Residue replacements in a nanobody against an AraC/XylS-type protein

The target is an HTH araC/xylS-type domain-containing protein from unclassified Luteitalea: MEAAVRQAATFVEANAEQPMSVDDIASACGLHVRTLYRNFNSEFRLSPKRYLRRCRLDRIRADLLVARPGLTVTTVAIRHGVTHLGRFAREYAAAFGEPPSATLRRAREAIGAPGAALAPTLPSGQ

The starting nanobody, numbered sequentially along its chain, is: QVQLVESGGGLVQAGGSLRLSCAASGSLSDNSVMGWYRQAPGKQRELVAAIGRYARPAYADSVKGRFTLSRDNAKNTVYLQMNSLKPEDTAVYYCNVYSGKSYWGQGTQVTVSS

Co-folded model of the target and the binder:
Amino acid sequence: MEAAVRQAATFVEANAEQPMSVDDIASACGLHVRTLYRNFNSEFRLSPKRYLRRCRLDRIRADLLVARPGLTVTTVAIRHGVTHLGRFAREYAAAFGEPPSATLRRAREAIGAPGAALAPTLPSGQ
Amino acid sequence: QVQLVESGGGLVQAGGSLRLSCAASGSLSDNSVMGWYRQAPGKQRELVAAIGRYARPAYADSVKGRFTLSRDNAKNTVYLQMNSLKPEDTAVYYCNVYSGKSYWGQGTQVTVSS
């Protein structure tokens, strides 16, 4: 039982960037959908669908933090399998306490001009 | 409050390897991010790699395939394995943890000689 739920979680984590349904997860692990839900709620206190969304949200946030020139929230979200951008933005904010655009802005400020990034208020203490 | 303990920097020949670690004290939120930035003299600080609780790491293009970031959630510790090091990897490496706000390490020098 715990081995099967860990297998399902590993499958979700490995494939989070691909479109997938709860049925896809259950099929990959040889579990009935009802059993999958019970085991995920017991182990993670999340439904399989919420677990998948959390994995995608974490990956999206990590990519926003790289803050490549020209990168947009929309481009990153689509790359990670987001199909409903409005819902995504609400789910992202609920998970992380800020909208995805704020994460990107903060990341760009963290890499910004050398003087700004190294202002004495950060590393020296004093 | 979160305090960070960094270790693992030093001097290494080109082509060599180093492993950095960063342990965070206290409890981190479920949505926390851990990772590493670096800054070479005269250059902007850049993200090297970052990881949340539930996903694979993201990497800067310049280190992808050579560096591996991993996170031990039970120990609130992140590890950066740096392989195939190049002189251009020479920088001060800063641990960063975001959990409600950003926390920064003091930095550790990594020097790659040719």

All structures and binding effects described here are predictions, and none is an experimental measurement.

1. Binder Ser102 in CDR3, which grazes target Arg106, changes to Glu. The replacement is predicted to be very harmful, and no reliable pose emerges. An acid near an arginine looks attractive, so the contacts do not explain the loss. The starting design remains the incumbent.

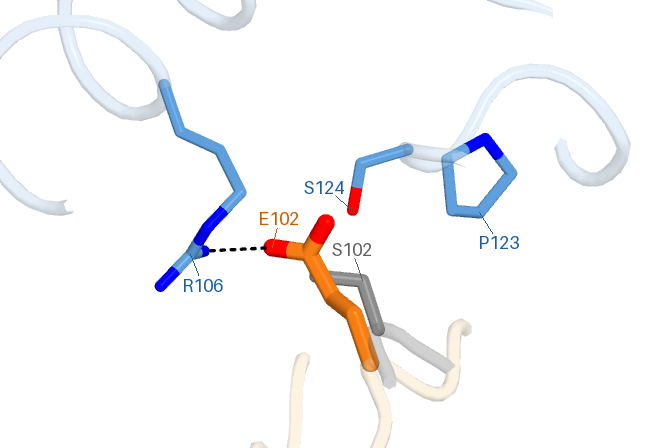
Ser102 to Glu near target Arg106, with the old side chain gray, the new one orange and target residues blue. The close-ups each come from a single predicted structure, whose polar contacts are dashed; the text counts only contacts that most of the models share.

2. Val33 in CDR1, which rests against target Arg61 and Leu65, becomes Ala. This is predicted to be harmless but no improvement, so the incumbent stays. Alanine only brushes those residues, while binder Asp30 gains a backbone hydrogen bond to target Arg54. Valine's extra bulk seems dispensable.

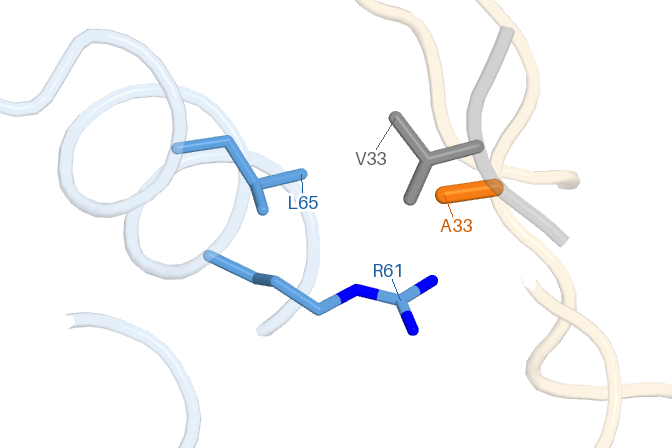
Val33 to Ala beside target Arg61 and Leu65.

3. This step combines Ser32 to Val, Gly52 to Glu, Tyr98 to Trp and Ser102 to Phe. Ser32 grazes target Arg61, Gly52 in CDR2 has no steady contact, Tyr98 in CDR3 lies against target Arg106, and Ser102 skims that same arginine. The variant comes out far behind in the prediction and is dropped. Its placement is uncertain; added bulk may be responsible, but no replacement can be singled out.

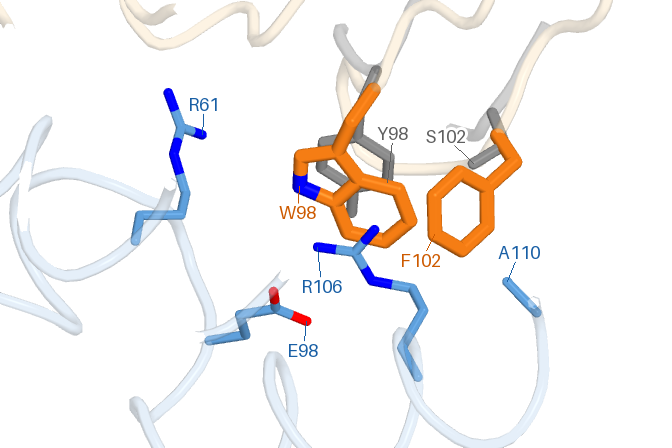
Ser102 to Phe and Tyr98 to Trp, laid onto the earlier pose near target Arg61, Glu98, Arg106 and Ala110.

4. Pro57 in CDR2, with no lasting target contact, becomes Arg. The result is a poorer predicted binder with no dependable pose, and proline stays. Proline restricts the backbone and may hold the loop in shape; a positive charge near target Arg59 could also be unwelcome.

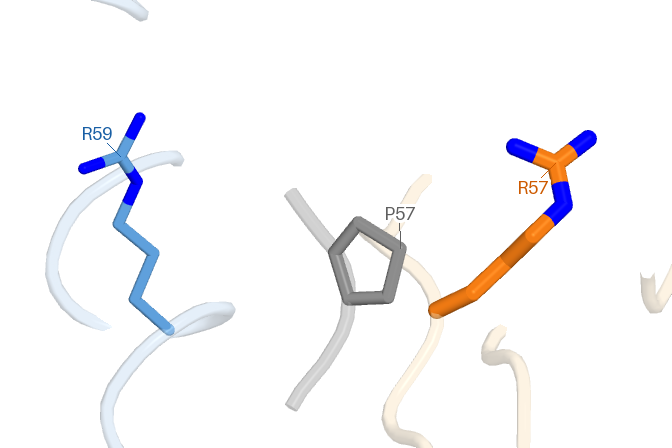
Pro57 to Arg near target Arg59.

5. Ala58 in CDR2, which sits against target Ala62, changes to Ser. The replacement is predicted to be strongly harmful and is discarded. The model cannot settle on a complex, perhaps because a methyl group suits this nonpolar contact better than a hydroxyl that needs a partner.

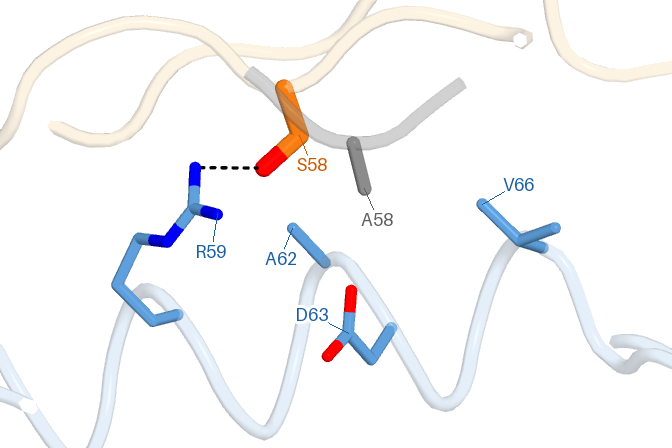
Ala58 to Ser among target Arg59, Ala62, Asp63 and Val66.

6. Asn31 in CDR1 makes a backbone hydrogen bond to target Arg61 and leans on target Phe96. Changing Asn31 to Leu gives a much poorer predicted binder, which is set aside. No convincing pose remains. Despite the neighbouring phenylalanine, this site may need a side chain with a polar end.

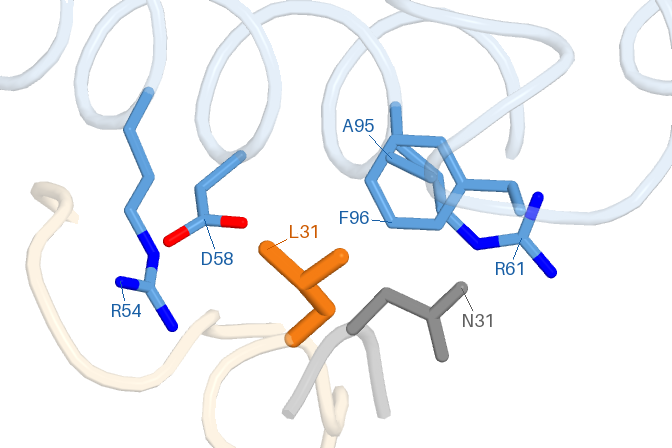
Asn31 to Leu near target Arg61, Ala95 and Phe96.

7. Arg53 in CDR2, which has no steady partner on the target, becomes Tyr. The variant comes out ahead in the prediction and becomes the incumbent. Tyr53 only grazes target Asp58, but binder Asp30 gains a backbone hydrogen bond to target Arg54, and binder Tyr54 reaches target Leu46. The benefit may be indirect, from removing an unpaired positive charge near an arginine-rich helix.

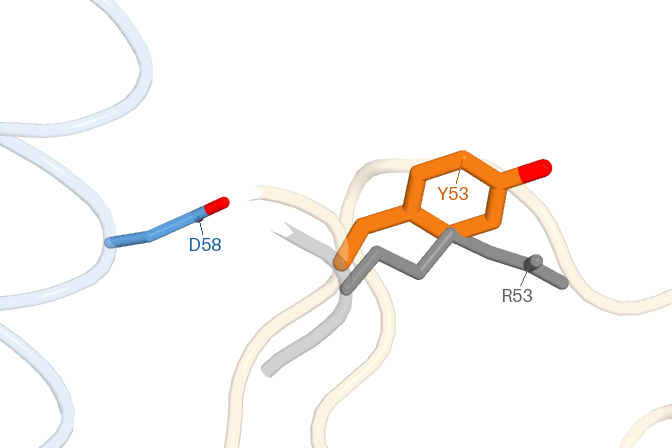
Arg53 to Tyr beside target Asp58.

8. The replacements are Asp30 to Glu, Tyr53 to Ile, Ala58 to Gly and Tyr103 to Asn. Asp30 in CDR1 has a salt bridge and a backbone hydrogen bond to target Arg54, Tyr53 brushes target Asp58, Ala58 meets target Ala62, and Tyr103 in CDR3 has no regular contact. Together they are predicted to be very harmful, and none is kept. With no trustworthy pose, a disturbed salt bridge and the missing methyl group are only suspects.

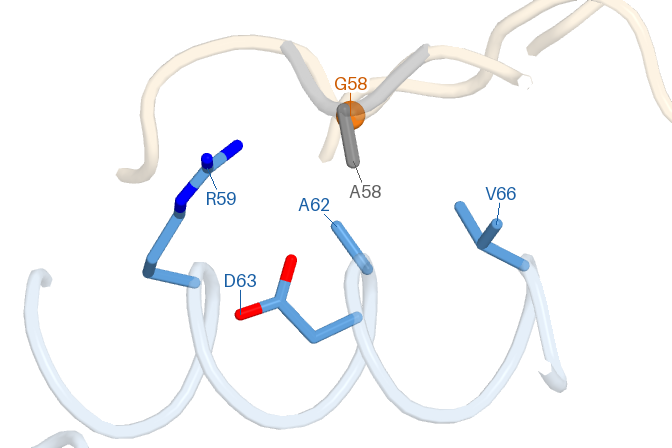
Ala58 to Gly, laid onto the earlier pose near target Ala62, Asp63 and Val66.

9. Next come Asn31 to Gln, Ser32 to Ala, Tyr53 to His and Pro57 to Thr. In the incumbent, Asn31 and Ser32 both make backbone hydrogen bonds to target Arg61, Asn31 also meets target Phe96, Tyr53 skims target Asp58, and Pro57 has no steady partner. The variant falls far behind in the prediction and is dropped. It cannot be placed reliably, and although losing proline echoes step 4, the cause is unresolved.

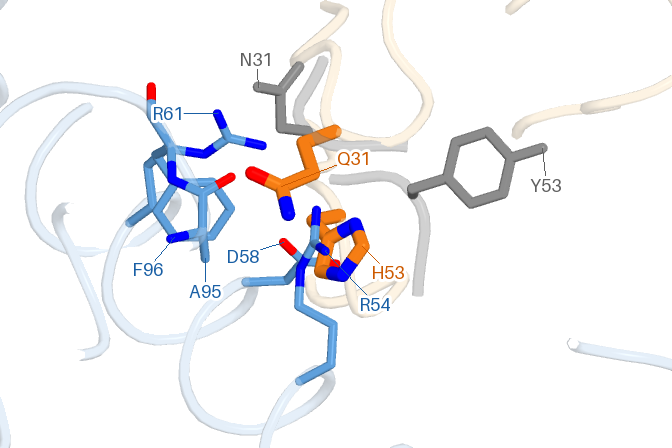
Asn31 to Gln and Tyr53 to His, laid onto the earlier pose near target Asp58, Arg61 and Phe96.

10. Binder Tyr98, lying against target Arg106, becomes Asp. This much poorer predicted binder is not retained, and its pose is uncertain. A short acid probably cannot replace the broad surface that a ring offers arginine, and it may also repel target Glu98.

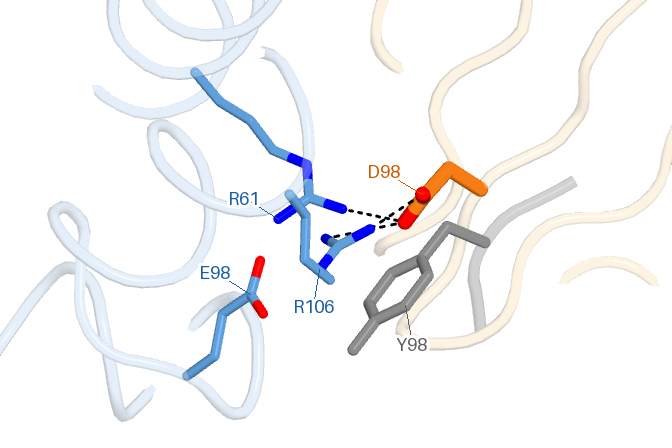
Binder Tyr98 to Asp near target Arg61, Glu98 and Arg106.

11. The same Tyr98, against target Arg106, now changes to Arg. This is predicted to be harmful, again without a secure pose, so tyrosine stays. Since both charges lose, the site probably values an uncharged ring over an ion pair.

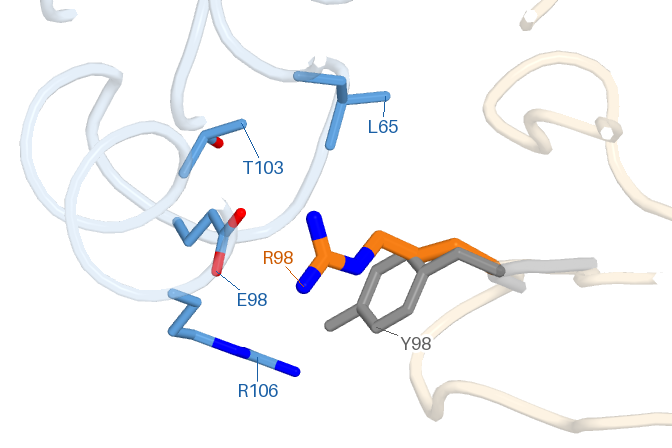
Binder Tyr98 to Arg near target Leu65, Glu98, Thr103 and Arg106.

12. Ala55 in CDR2, which presses against target Asp58, becomes Gly. The variant is a far better predicted binder and takes over as incumbent. Gly55 lightly contacts target Glu13 and Cys55; binder Ala58 gains target Asp63, while binder Tyr37 loses target Ile111. Removing the methyl group may let the loop bend more easily and settle closer to the helix.

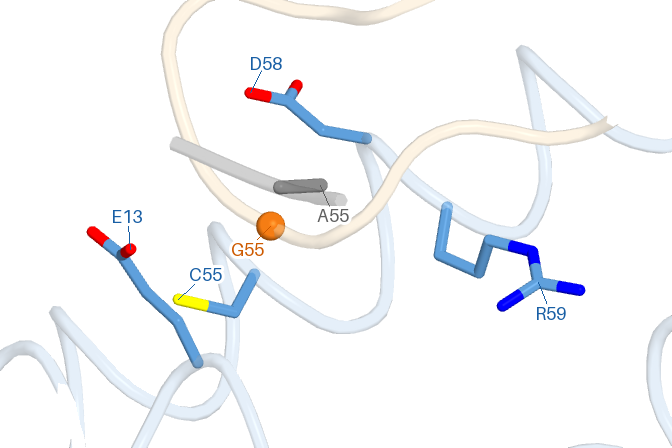
Ala55 to Gly near target Glu13, Cys55 and Asp58.

13. This step joins Asn31 to Arg, Val33 to Ala, Gly100 to Asp and Lys101 to Arg. Asn31 engages target Arg61 and Phe96, Val33 rests on target Arg61 and Leu65, and the two CDR3 residues have no steady contacts. The set is predicted to be helpful, and all four enter the incumbent. Arg31 keeps the old contacts, lies against target Ala95 and hydrogen-bonds to the backbone of target Ala94 and Ala95. Ala33 loosens its contacts, while Asp100 and Arg101 graze target Arg106. Binder Ala50 and Tyr98 gain target Leu65, and Tyr98 hydrogen-bonds to target Glu98. Arginine's reach to a helix end, where carbonyls are often free, is a plausible contributor, but its effect is not isolated.

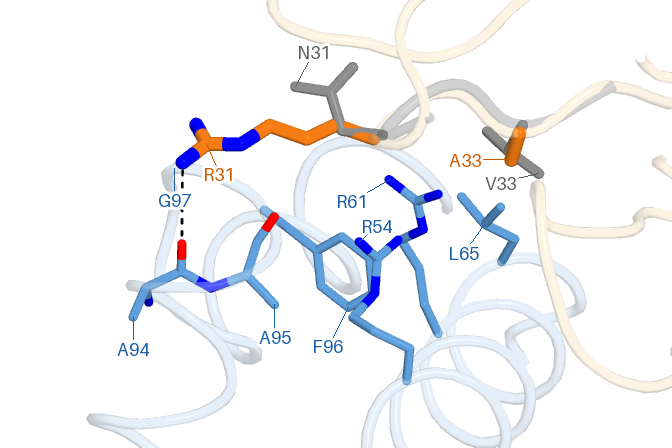
Asn31 to Arg and Val33 to Ala near target Arg61, Leu65, Ala94, Ala95 and Phe96.

14. The replacements are Ser32 to Ala, Tyr59 to Phe, Tyr98 to Asn and Asp100 to Asn. Ser32 and CDR2 Tyr59 make backbone hydrogen bonds to target Arg61 and Arg68, respectively. Tyr98 touches target Leu65, Glu98, Thr103 and Arg106, hydrogen-bonding to Glu98 and Arg106, and Asp100 brushes target Arg106. The variant comes out behind in the prediction, leaving the incumbent in place. Ala32 loses its bond, Phe59 keeps its own, and Asn100 bonds to the backbone of target Gly97. Asn98 retains target Leu65 and Arg106 and adds a backbone bond to target Arg61, but gives up target Glu98 and Thr103. Binder Leu47 also loses target Leu65. The missing ring is a likely, though unproven, cause.

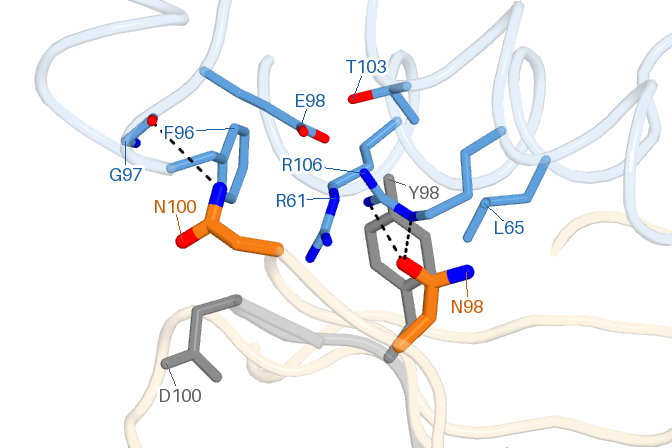
Tyr98 to Asn and Asp100 to Asn near target Leu65, Gly97, Glu98 and Arg106.

15. Tyr53, whose backbone now hydrogen-bonds to target Asp58, becomes Gln. The change is predicted to be harmless, with no gain, and the incumbent stands. Gln53 only skims target Arg54 and Asp58; binder Arg31 loses its packing with target Ala95, and binder Tyr54 its packing with target Asp58. The ring seems unnecessary, consistent with step 7 benefiting from arginine's removal.

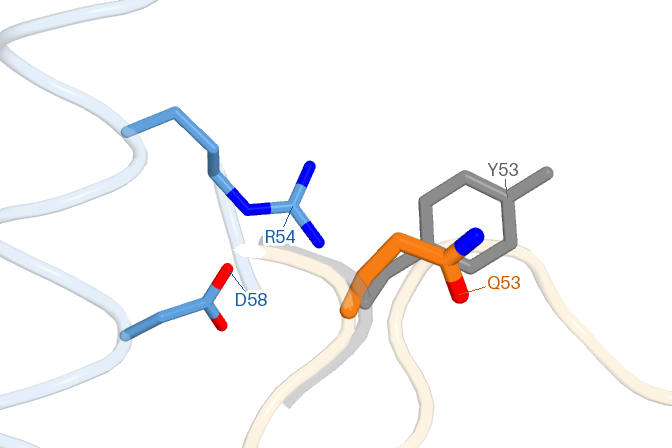
Tyr53 to Gln near target Arg54 and Asp58.

16. Arg101, in slight contact with target Arg106, returns to Lys. The two designs come out level in the prediction, so Arg101 stays. Lysine makes the same glancing contact, suggesting that this replacement contributes little to step 13.

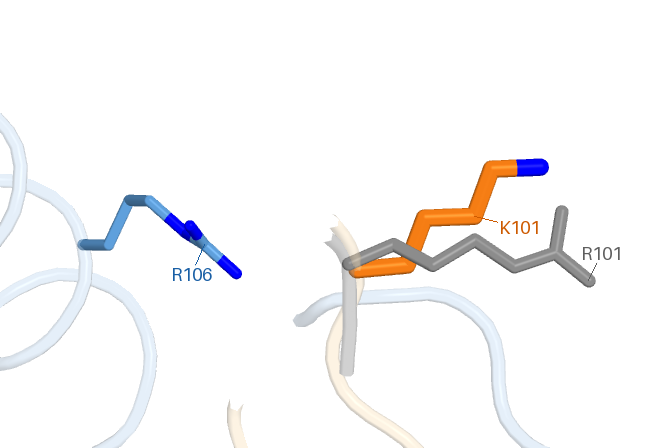
Arg101 to Lys beside target Arg106.

The best design is the incumbent from step 13, a far better predicted binder than the start, with a confidently modelled interface. It carries Arg31, Ala33, Tyr53, Gly55, Asp100 and Arg101: QVQLVESGGGLVQAGGSLRLSCAASGSLSDRSAMGWYRQAPGKQRELVAAIGYYGRPAYADSVKGRFTLSRDNAKNTVYLQMNSLKPEDTAVYYCNVYSDRSYWGQGTQVTVSS

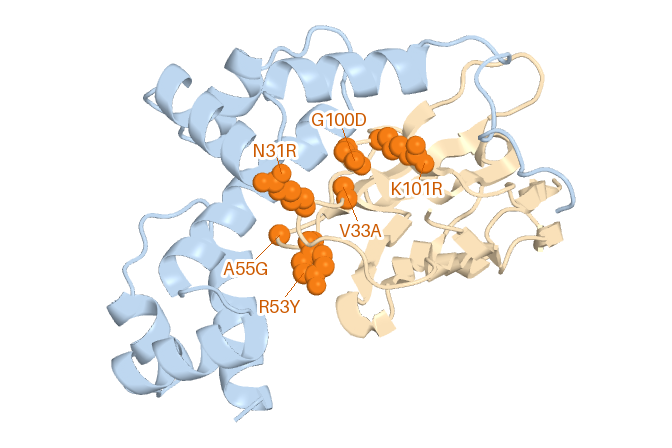
The final complex, with the target pale blue, the binder pale orange and side chains that differ from the start as orange spheres.

The predictions favor a binder that follows the target helix from Arg54 to Val66 and also covers target Arg106. In CDR1, that means Asp30 paired with target Arg54 and, tentatively, a long hydrogen-bond donor at 31 reaching the backbone of target Ala94 and Ala95. In CDR2, they favor Gly55, Pro57 and a small nonpolar Ala58, with Tyr54 spread along the helix. In CDR3, Tyr98 supplies a ring and hydroxyl between target Leu65, Glu98 and Arg106. Framework contacts, untested by replacement, complete the interface: binder Leu47 with target Leu65 and Val66, binder Asp61 with target Arg68, and binder Tyr37, Arg45 and Trp104 with target Ala110.

Binder positions 33 (Val or Ala), 53 (Tyr or Gln) and 101 (Arg or Lys) allow some choice. The predictions disfavor Leu31, Arg53, Arg57, Ser58, Glu102 and either charge at 98. Although this target surface is rich in arginine, adding an acid nearby does not by itself improve predicted binding.